# Fitting a minibinder to a dehydrogenase domain

The starting design is a helical minibinder of 74 residues that sits on its target mainly through helices 3 and 4. The target is a 3-hydroxyacyl-CoA dehydrogenase C-terminal domain-containing protein, or possibly one domain of it.

Target sequence: MLPEFGVHPFEARKECTGFIFNRIWAAIKRESLAVVAEGVARPEDVDGMFKSNLGVPAGPFQMMDAVGLDVVLDIENHYADEFPHLPRHVRELLQSYVDAGKLGVKSGEGFYSYRSGA

Starting design: MSEIERLQRKGEELIERVADPRRRREGLDQLRRLAAQGSLYKMAIFLVIFLTADAIEEARRRGLDFREAMSPFF

Structure prediction before any mutation:
Amino acid sequence: MLPEFGVHPFEARKECTGFIFNRIWAAIKRESLAVVAEGVARPEDVDGMFKSNLGVPAGPFQMMDAVGLDVVLDIENHYADEFPHLPRHVRELLQSYVDAGKLGVKSGEGFYSYRSGA
Amino acid sequence: MSEIERLQRKGEELIERVADPRRRREGLDQLRRLAAQGSLYKMAIFLVIFLTADAIEEARRRGLDFREAMSPFF
């Protein structure tokens, strides 16, 4: 079990595992955004379903607001560069929030409001 | 059954790395509840979301710049 330079079996598996987590999380975000962009549900509906079914402390829209919708959009644009068949309406939804200055927690409003009295 | 116990043990190892003791306790409790339900798929998705949420919280607490760390492939 000797490591090979440049491609260590354990390191490659660890990188793939971390990469898989990032891709799984990216897929969860993208499909959640698609549900909202297609008018199937609201952000709070999707987050509520995750919390009730999985017991997670925050749903994907709360998490995206915590990251910042400008950052989330940048990530989606990078995926679209690598995977040109990804649907546009997810990025378009994010772009509409970013264009309106709704960046999430850091701006006081994103998918949710974080302003007092909002 | 045996796969549920393996995932529970591995999941607990990961959750033990959570710095906030209250969040760590809550995560362990919820993973154990999902294991008792026998739902391997819910355990796996819970771990992804819970650990990602904790990583986001920790990064914000530290003031890390997500833009440079968040490649399409990371």

On binder helix 3, Ile45 meets target Leu54, Val48 meets target Phe21 and Ile24, and Ile49 nestles among target Ile28, Phe50, Val56 and Met63. On helix 4, Phe66 leans against target Val67, and Arg67 forms a salt bridge with target Asp74.

All structures and binding outcomes here come from computation, not experiment. Each mutant is built on the working design, meaning the best so far, and compared with it. Swaps are always in the binder, and target residues are marked as such.

## 1. Ile49 to Ala and Phe66 to Pro

With these swaps, is binding tightened or loosened?

Result: Greatly loosened, by prediction, and no reliable pose emerges. Alanine would leave space where Ile49 meets target Ile28, Phe50, Val56 and Met63, while proline could distort helix 4 beside target Val67. Either may be responsible, and neither is kept.

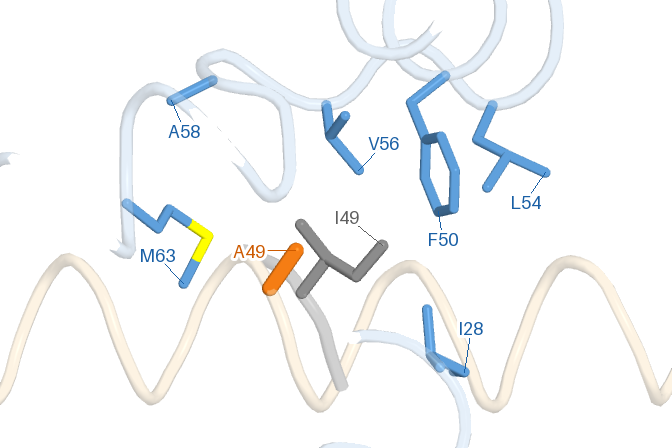
Ile49 to Ala, with the old side chain gray, the new one orange, and target residues including Ile28, Phe50 and Met63 blue. Only one of the repeated predictions is pictured each time, with dashes for its possible hydrogen bonds; the text goes by what most predictions agree on, which may be fewer bonds.

## 2. Thr52 to Met and Phe66 to Met

If these swaps were made, would binding suffer?

Result: No, predicted binding improves. Met52 keeps threonine's contacts with target Trp25 and Met63 and also reaches target Phe21, while Met66 stays against target Val67. The binder shifts, and its Phe73 leaves target Phe19. Replacing a hydroxyl-bearing side chain with a nonpolar one plausibly suits the greasy surroundings of position 52, though neither swap can be credited alone. This mutant becomes the working design.

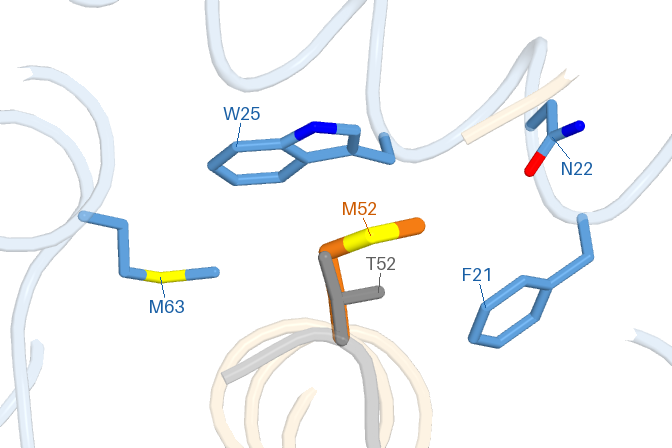
Thr52 to Met, with target Phe21, Trp25 and Met63.

## 3. Val48 to Glu and Met66 to Tyr

Do these swaps reduce binding?

Result: Yes, modelled binding falls steeply, and the binder cannot be placed with confidence. Val48 lies against target Phe21, Ile24 and Trp25, where burying a charge is probably costly. Tyrosine might also fit poorly beside target Val67. Both swaps are dropped.

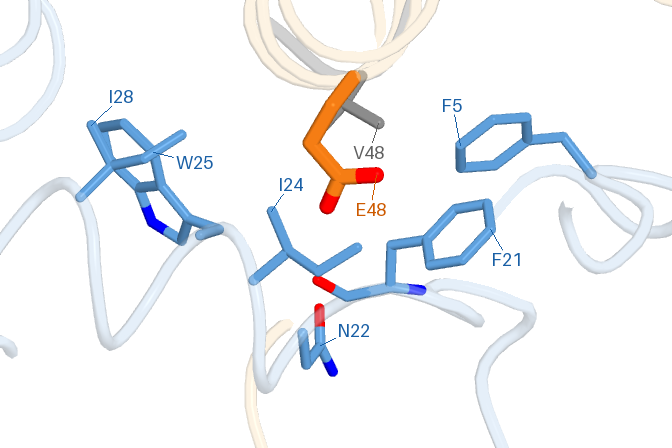
Val48 to Glu, near target Phe21, Ile24 and Trp25.

## 4. Ile49 to Tyr and Phe74 to Gln

How does this mutant stack up against the working design?

Result: Far behind in predicted binding, with no dependable pose. Phe74 has no steady target contact to lose, so suspicion falls on Tyr49, which may be too bulky and polar for the hollow by target Phe50 and Val56. The working design stands.

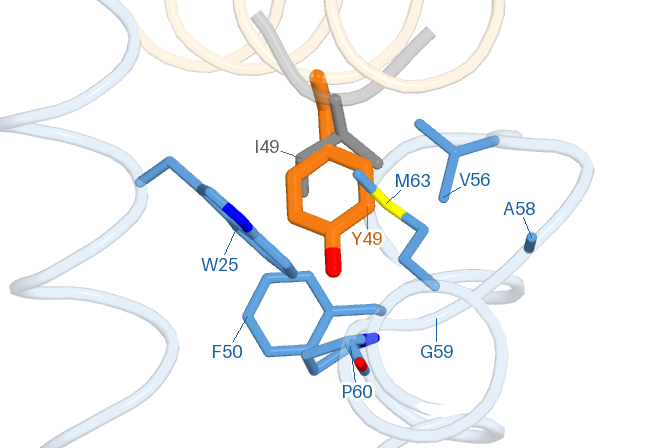
Ile49 to Tyr, among target Trp25, Phe50, Val56 and Met63.

## 5. Glu13 to Leu

Is this version a better binder than the working design?

Result: No, they are predicted to be on par. The pose moves, but neither side chain at this helix 1 position makes lasting contact with the target, so the added hydrophobic surface seems to go unused. Glu13 stays.

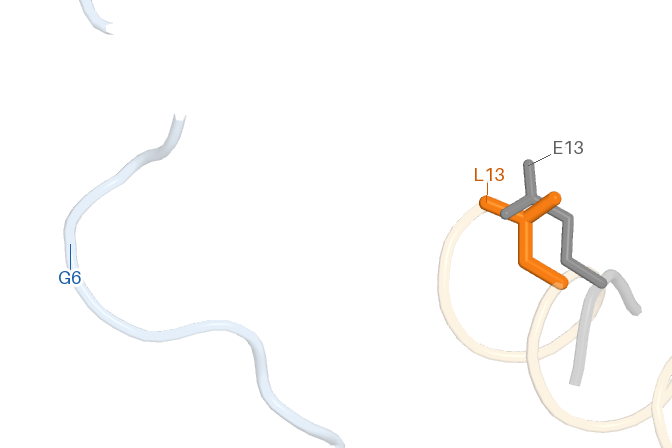
Glu13 to Leu, with target Gly6.

## 6. Phe74 to Tyr

Does this swap tighten or loosen binding?

Result: Seemingly neither, as modelled. Unlike phenylalanine, Tyr74 settles against target Ile75 and His78, but the binder shifts and its Phe73 loses target Asn22. Gain and loss may cancel, and the swap is not kept.

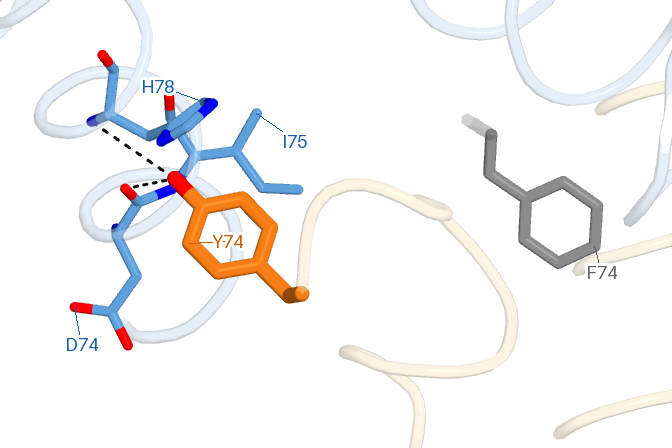
Phe74 to Tyr near target Asp74, Ile75 and His78, with the old binder laid onto the new pose.

## 7. Arg17 to His and Met52 to Ile

Would binding suffer with these swaps?

Result: No, it is expected to hold steady. In a shifted pose, His17 loses arginine's faint touch on target His8, and Ile52 keeps target Trp25 and Met63 but gives up target Phe21. This suggests that nonpolar character matters more at position 52 than reach. Arg17 and Met52 remain.

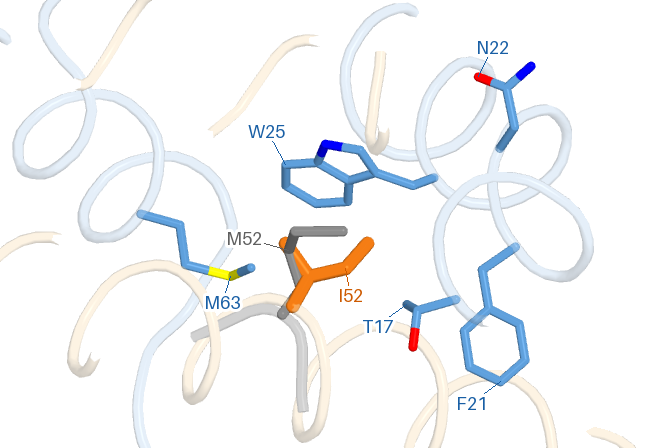
Met52 to Ile, with target Phe21, Trp25 and Met63.

## 8. Leu14 to Arg and Ile45 to Arg

Does this pair reduce binding?

Result: Yes, predicted binding drops sharply, leaving no trustworthy pose. Arg45 puts a charge where isoleucine lies against target Leu54. Leu14 has no steady target contact here, but arginine in its place could disturb the binder's own packing. Neither swap goes forward.

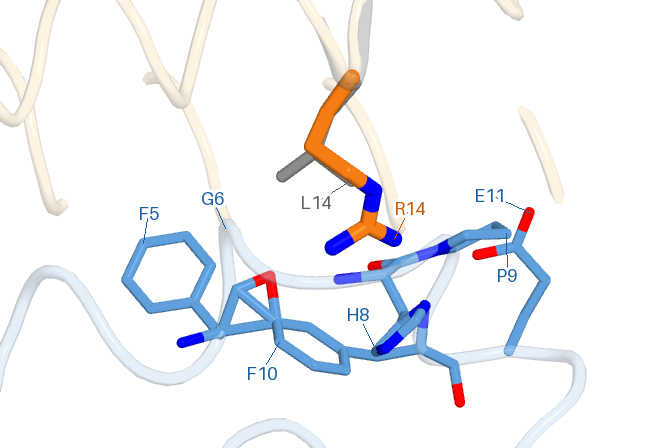
Leu14 to Arg near target Phe5, His8 and Phe10, with the mutant laid onto the earlier design's pose.

## 9. Leu7 to Ile

How does this mutant compare with the working design?

Result: Roughly level in computed binding. Although the pose shifts, neither residue holds a contact with the target, and their similar size and chemistry probably leave helix 1 much as it is. Leu7 stays.

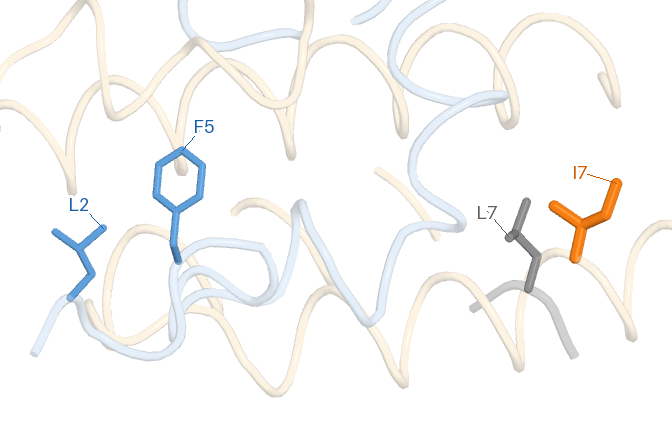
Leu7 to Ile, with target Leu2 and Phe5.

## 10. Ile49 to Trp and Arg67 to His

Do these swaps make a better binder?

Result: No, a much poorer one is predicted. Trp49 keeps isoleucine's partners, adds target Trp25, Gly59 and Pro60, and hydrogen-bonds to the backbone of target Ala58. His67 still touches target Val71 but loses the salt bridges to target Asp70 and Asp74. As the binder moves, Arg60 gains target Val105 and Val48 loses target Ile24. Lost charge pairing, crowding by tryptophan, or both may outweigh the new contacts. The pair is set aside.

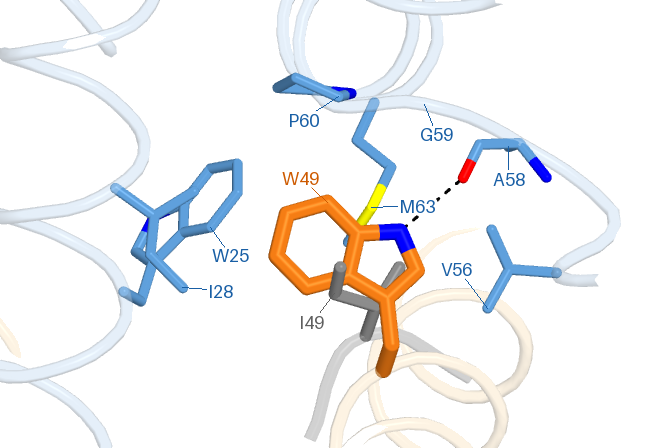
Ile49 to Trp, among target Trp25, Ala58, Pro60 and Met63.

## 11. Phe46 to Met and Val48 to Leu

With this pair, is binding tighter or looser?

Result: Neither, going by the prediction. Position 46 trades target Gly55 and Val56 for target Leu54, while Leu48 keeps valine's partners. In the shifted pose, Gln30 gains packing against target Leu54, Ile49 against target Trp25 and Arg60 against target Val105, but Phe73 leaves target Asn22. Both positions appear to tolerate other nonpolar residues. The working design is unchanged.

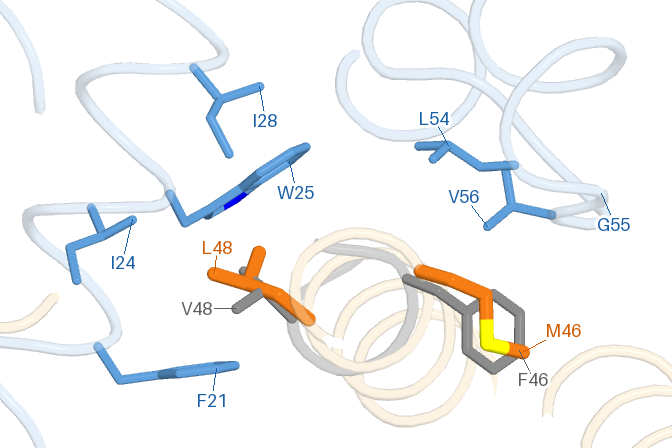
Val48 to Leu and Phe46 to Met, with target Phe21, Ile24, Leu54 and Val56.

## 12. Ala53 to Tyr

If this swap were made, would binding suffer?

Result: No, modelled binding actually improves. Alanine touches only target Met63, whereas tyrosine, in an adjusted pose, also covers target Pro57 and Ala58. Aromatic rings often pack well against proline, and this one seems to use loop surface that a methyl group cannot reach. Tyr53, the sole change, earns the credit and joins the working design.

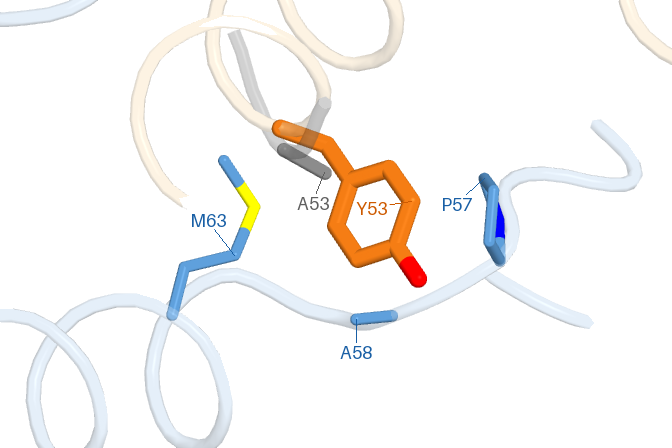
Ala53 to Tyr, with target Pro57, Ala58 and Met63.

## 13. Leu51 to Val

Does this swap reduce binding?

Result: No, predicted binding holds. The shorter valine still reaches target Phe21, which may be enough, although the binder shifts and its Met52 loses target Met63. Leu51 is retained.

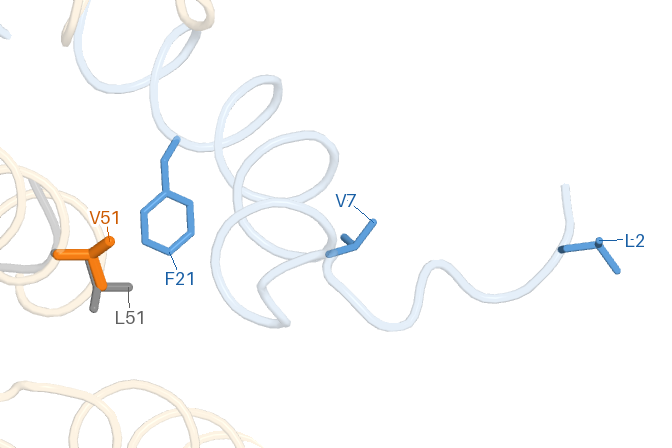
Leu51 to Val, with target Leu2, Val7 and Phe21.

## 14. Lys10 to Trp and Arg17 to Val

Where does this mutant stand against the working design?

Result: Far behind on computed binding, and its placement is uncertain. In the working design, Lys10 rests on target Phe10, and Arg17 only grazes target His8 and Phe10. Such modest contacts do not explain so large a loss. Neither swap is kept.

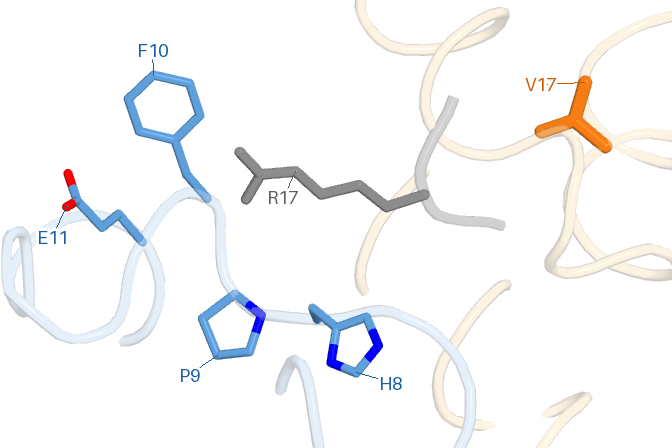
Arg17 to Val near target His8 and Phe10, with the mutant laid onto the earlier design's pose.

## 15. Lys42 to Trp and Phe73 to Gln

Is this mutant the better binder?

Result: No, it is predicted to be far poorer and finds no convincing pose. Tryptophan may crowd the spot where Lys42 meets target Leu54, and glutamine removes the ring that lies against target Asn22. Their effects cannot be separated, and both are dropped.

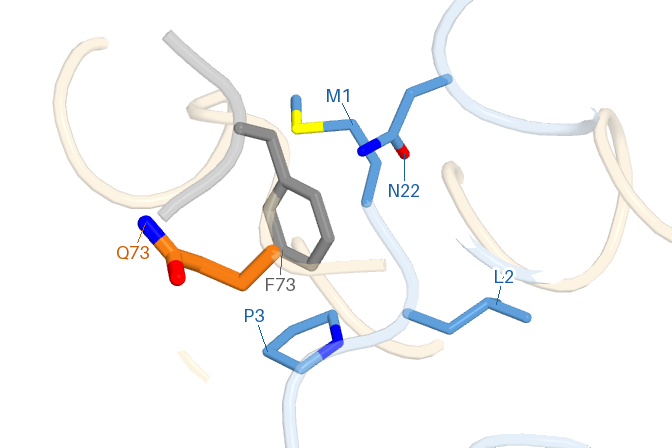
Phe73 to Gln near target Pro3 and Asn22, with the mutant laid onto the earlier design's pose.

## 16. Ala44 to Ile and Val48 to Ala

With these swaps, is binding tightened or loosened?

Result: Tightened, according to the prediction. Position 44, previously without a steady contact, now brushes target Phe21 and Ile24. Ala48 keeps target Ile24 but releases target Phe21 and Trp25. The binder resettles so that Leu47 gains target Phe21 and Ile49 gains target Trp25, while Arg60 leaves target Ala66. Moving bulk one helical turn may let helix 3 seat better, though neither swap is tested alone. Both enter the working design.

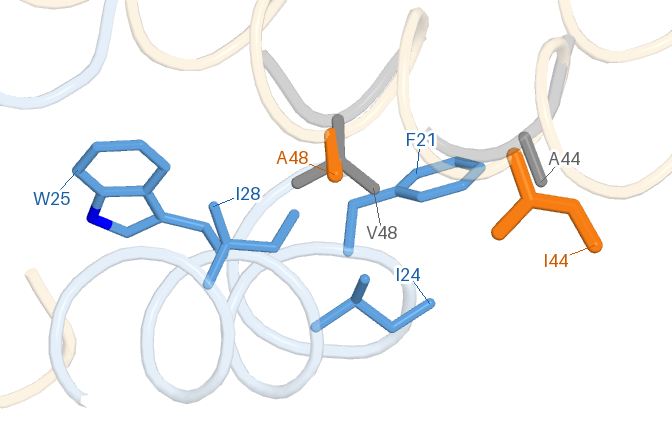
Val48 to Ala and Ala44 to Ile, with target Phe21, Ile24 and Trp25.

## 17. Glu13 to Arg and Phe73 to His

Would binding suffer from this pair?

Result: No, computed binding holds steady. Position 13 still has no lasting target contact. Phe73 lies against target Asn22, and its backbone hydrogen-bonds to target Tyr79, whereas His73 merely skims that tyrosine. These loop contacts therefore seem dispensable. The working design stays as it is.

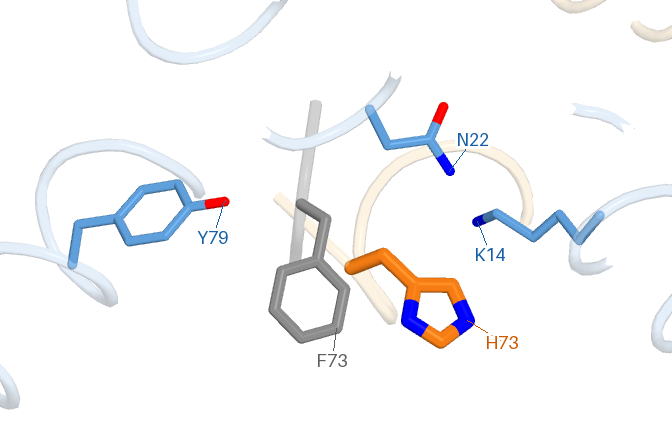
Phe73 to His, with target Lys14, Asn22 and Tyr79.

## 18. Leu47 to Val and Glu68 to Lys

Do these swaps reduce binding?

Result: Yes, predicted binding weakens. Val47 touches target Phe21 as leucine does, and position 68 has no steady target contact before or after, so the contacts leave the loss unexplained. Looser packing by valine or the charge reversal could contribute. Neither swap is adopted.

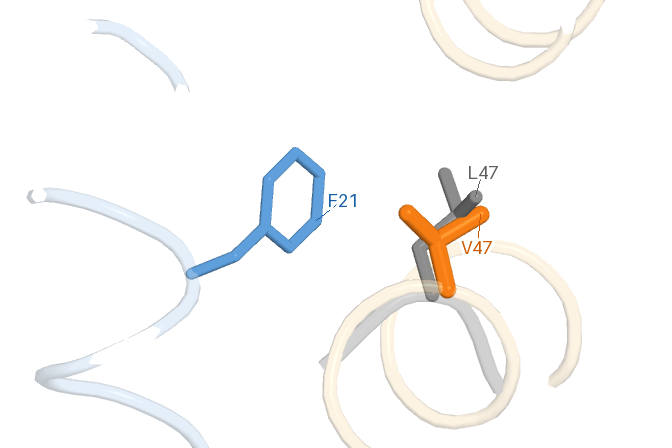
Leu47 to Val, beside target Phe21.

## 19. Met66 to Ala

How does this mutant stack up against the working design?

Result: Far behind it in predicted binding. Both residues touch target Val67, so no lost partner accounts for the drop. Methionine's longer side chain probably fills space, against the target or between the binder's helices, that alanine leaves empty. Met66 stays.

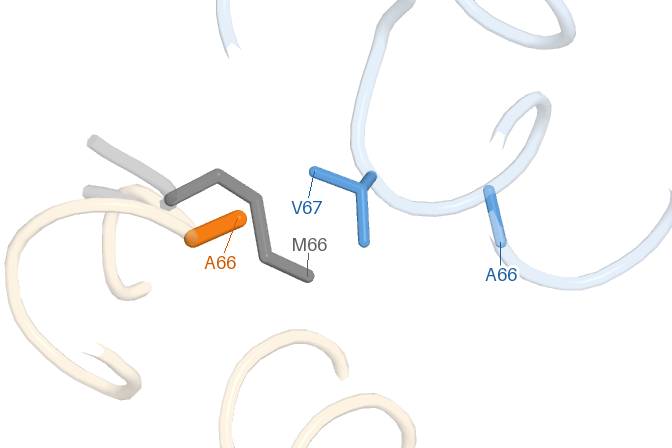
Met66 to Ala, beside target Ala66 and Val67.

## What this target wants from a binder

The best design overall is mutant 16, which is predicted to bind far better than the start and has a confidently modelled interface. It carries Ala44 to Ile, Val48 to Ala, Thr52 to Met, Ala53 to Tyr and Phe66 to Met.

Final design: MSEIERLQRKGEELIERVADPRRRREGLDQLRRLAAQGSLYKMIIFLAIFLMYDAIEEARRRGLDMREAMSPFF

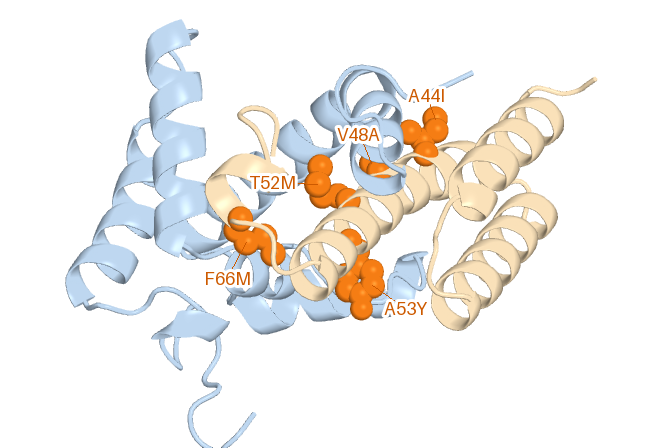
The final complex, with the target pale blue, the binder pale orange and side chains that differ from the start as orange spheres.

The predictions favor a nonpolar face on binder helix 3, with each side chain sized to its place. Ile49 sits at the center, among target Trp25, Ile28, Phe50, Val56 and Met63. Ile45 covers target Phe50 and Leu54, while Leu47 and Leu51 meet target Phe21. Position 52 suits methionine or isoleucine, and position 53 benefits from tyrosine against target Pro57 and Ala58. A small residue at 48 is favored together with isoleucine at 44.

On helix 4, the predictions favor a sizeable nonpolar residue such as Met66 against target Val67, and probably Arg67 to pair with target Asp70 and Asp74. In the final model, binder Phe74 also tucks among target residues including Trp25, Lys29 and Ile75, though no swap tests it in that pose.

The clearest thing to avoid is shrinking position 66 to alanine. The predictions also disfavor charges at 45 or 48, alanine or large aromatics at 49, and loss of the Arg67 salt bridges, although those warnings rest on paired swaps. The swaps at positions 7 and 13 make little predicted difference, and extra contacts alone do not ensure stronger predicted binding.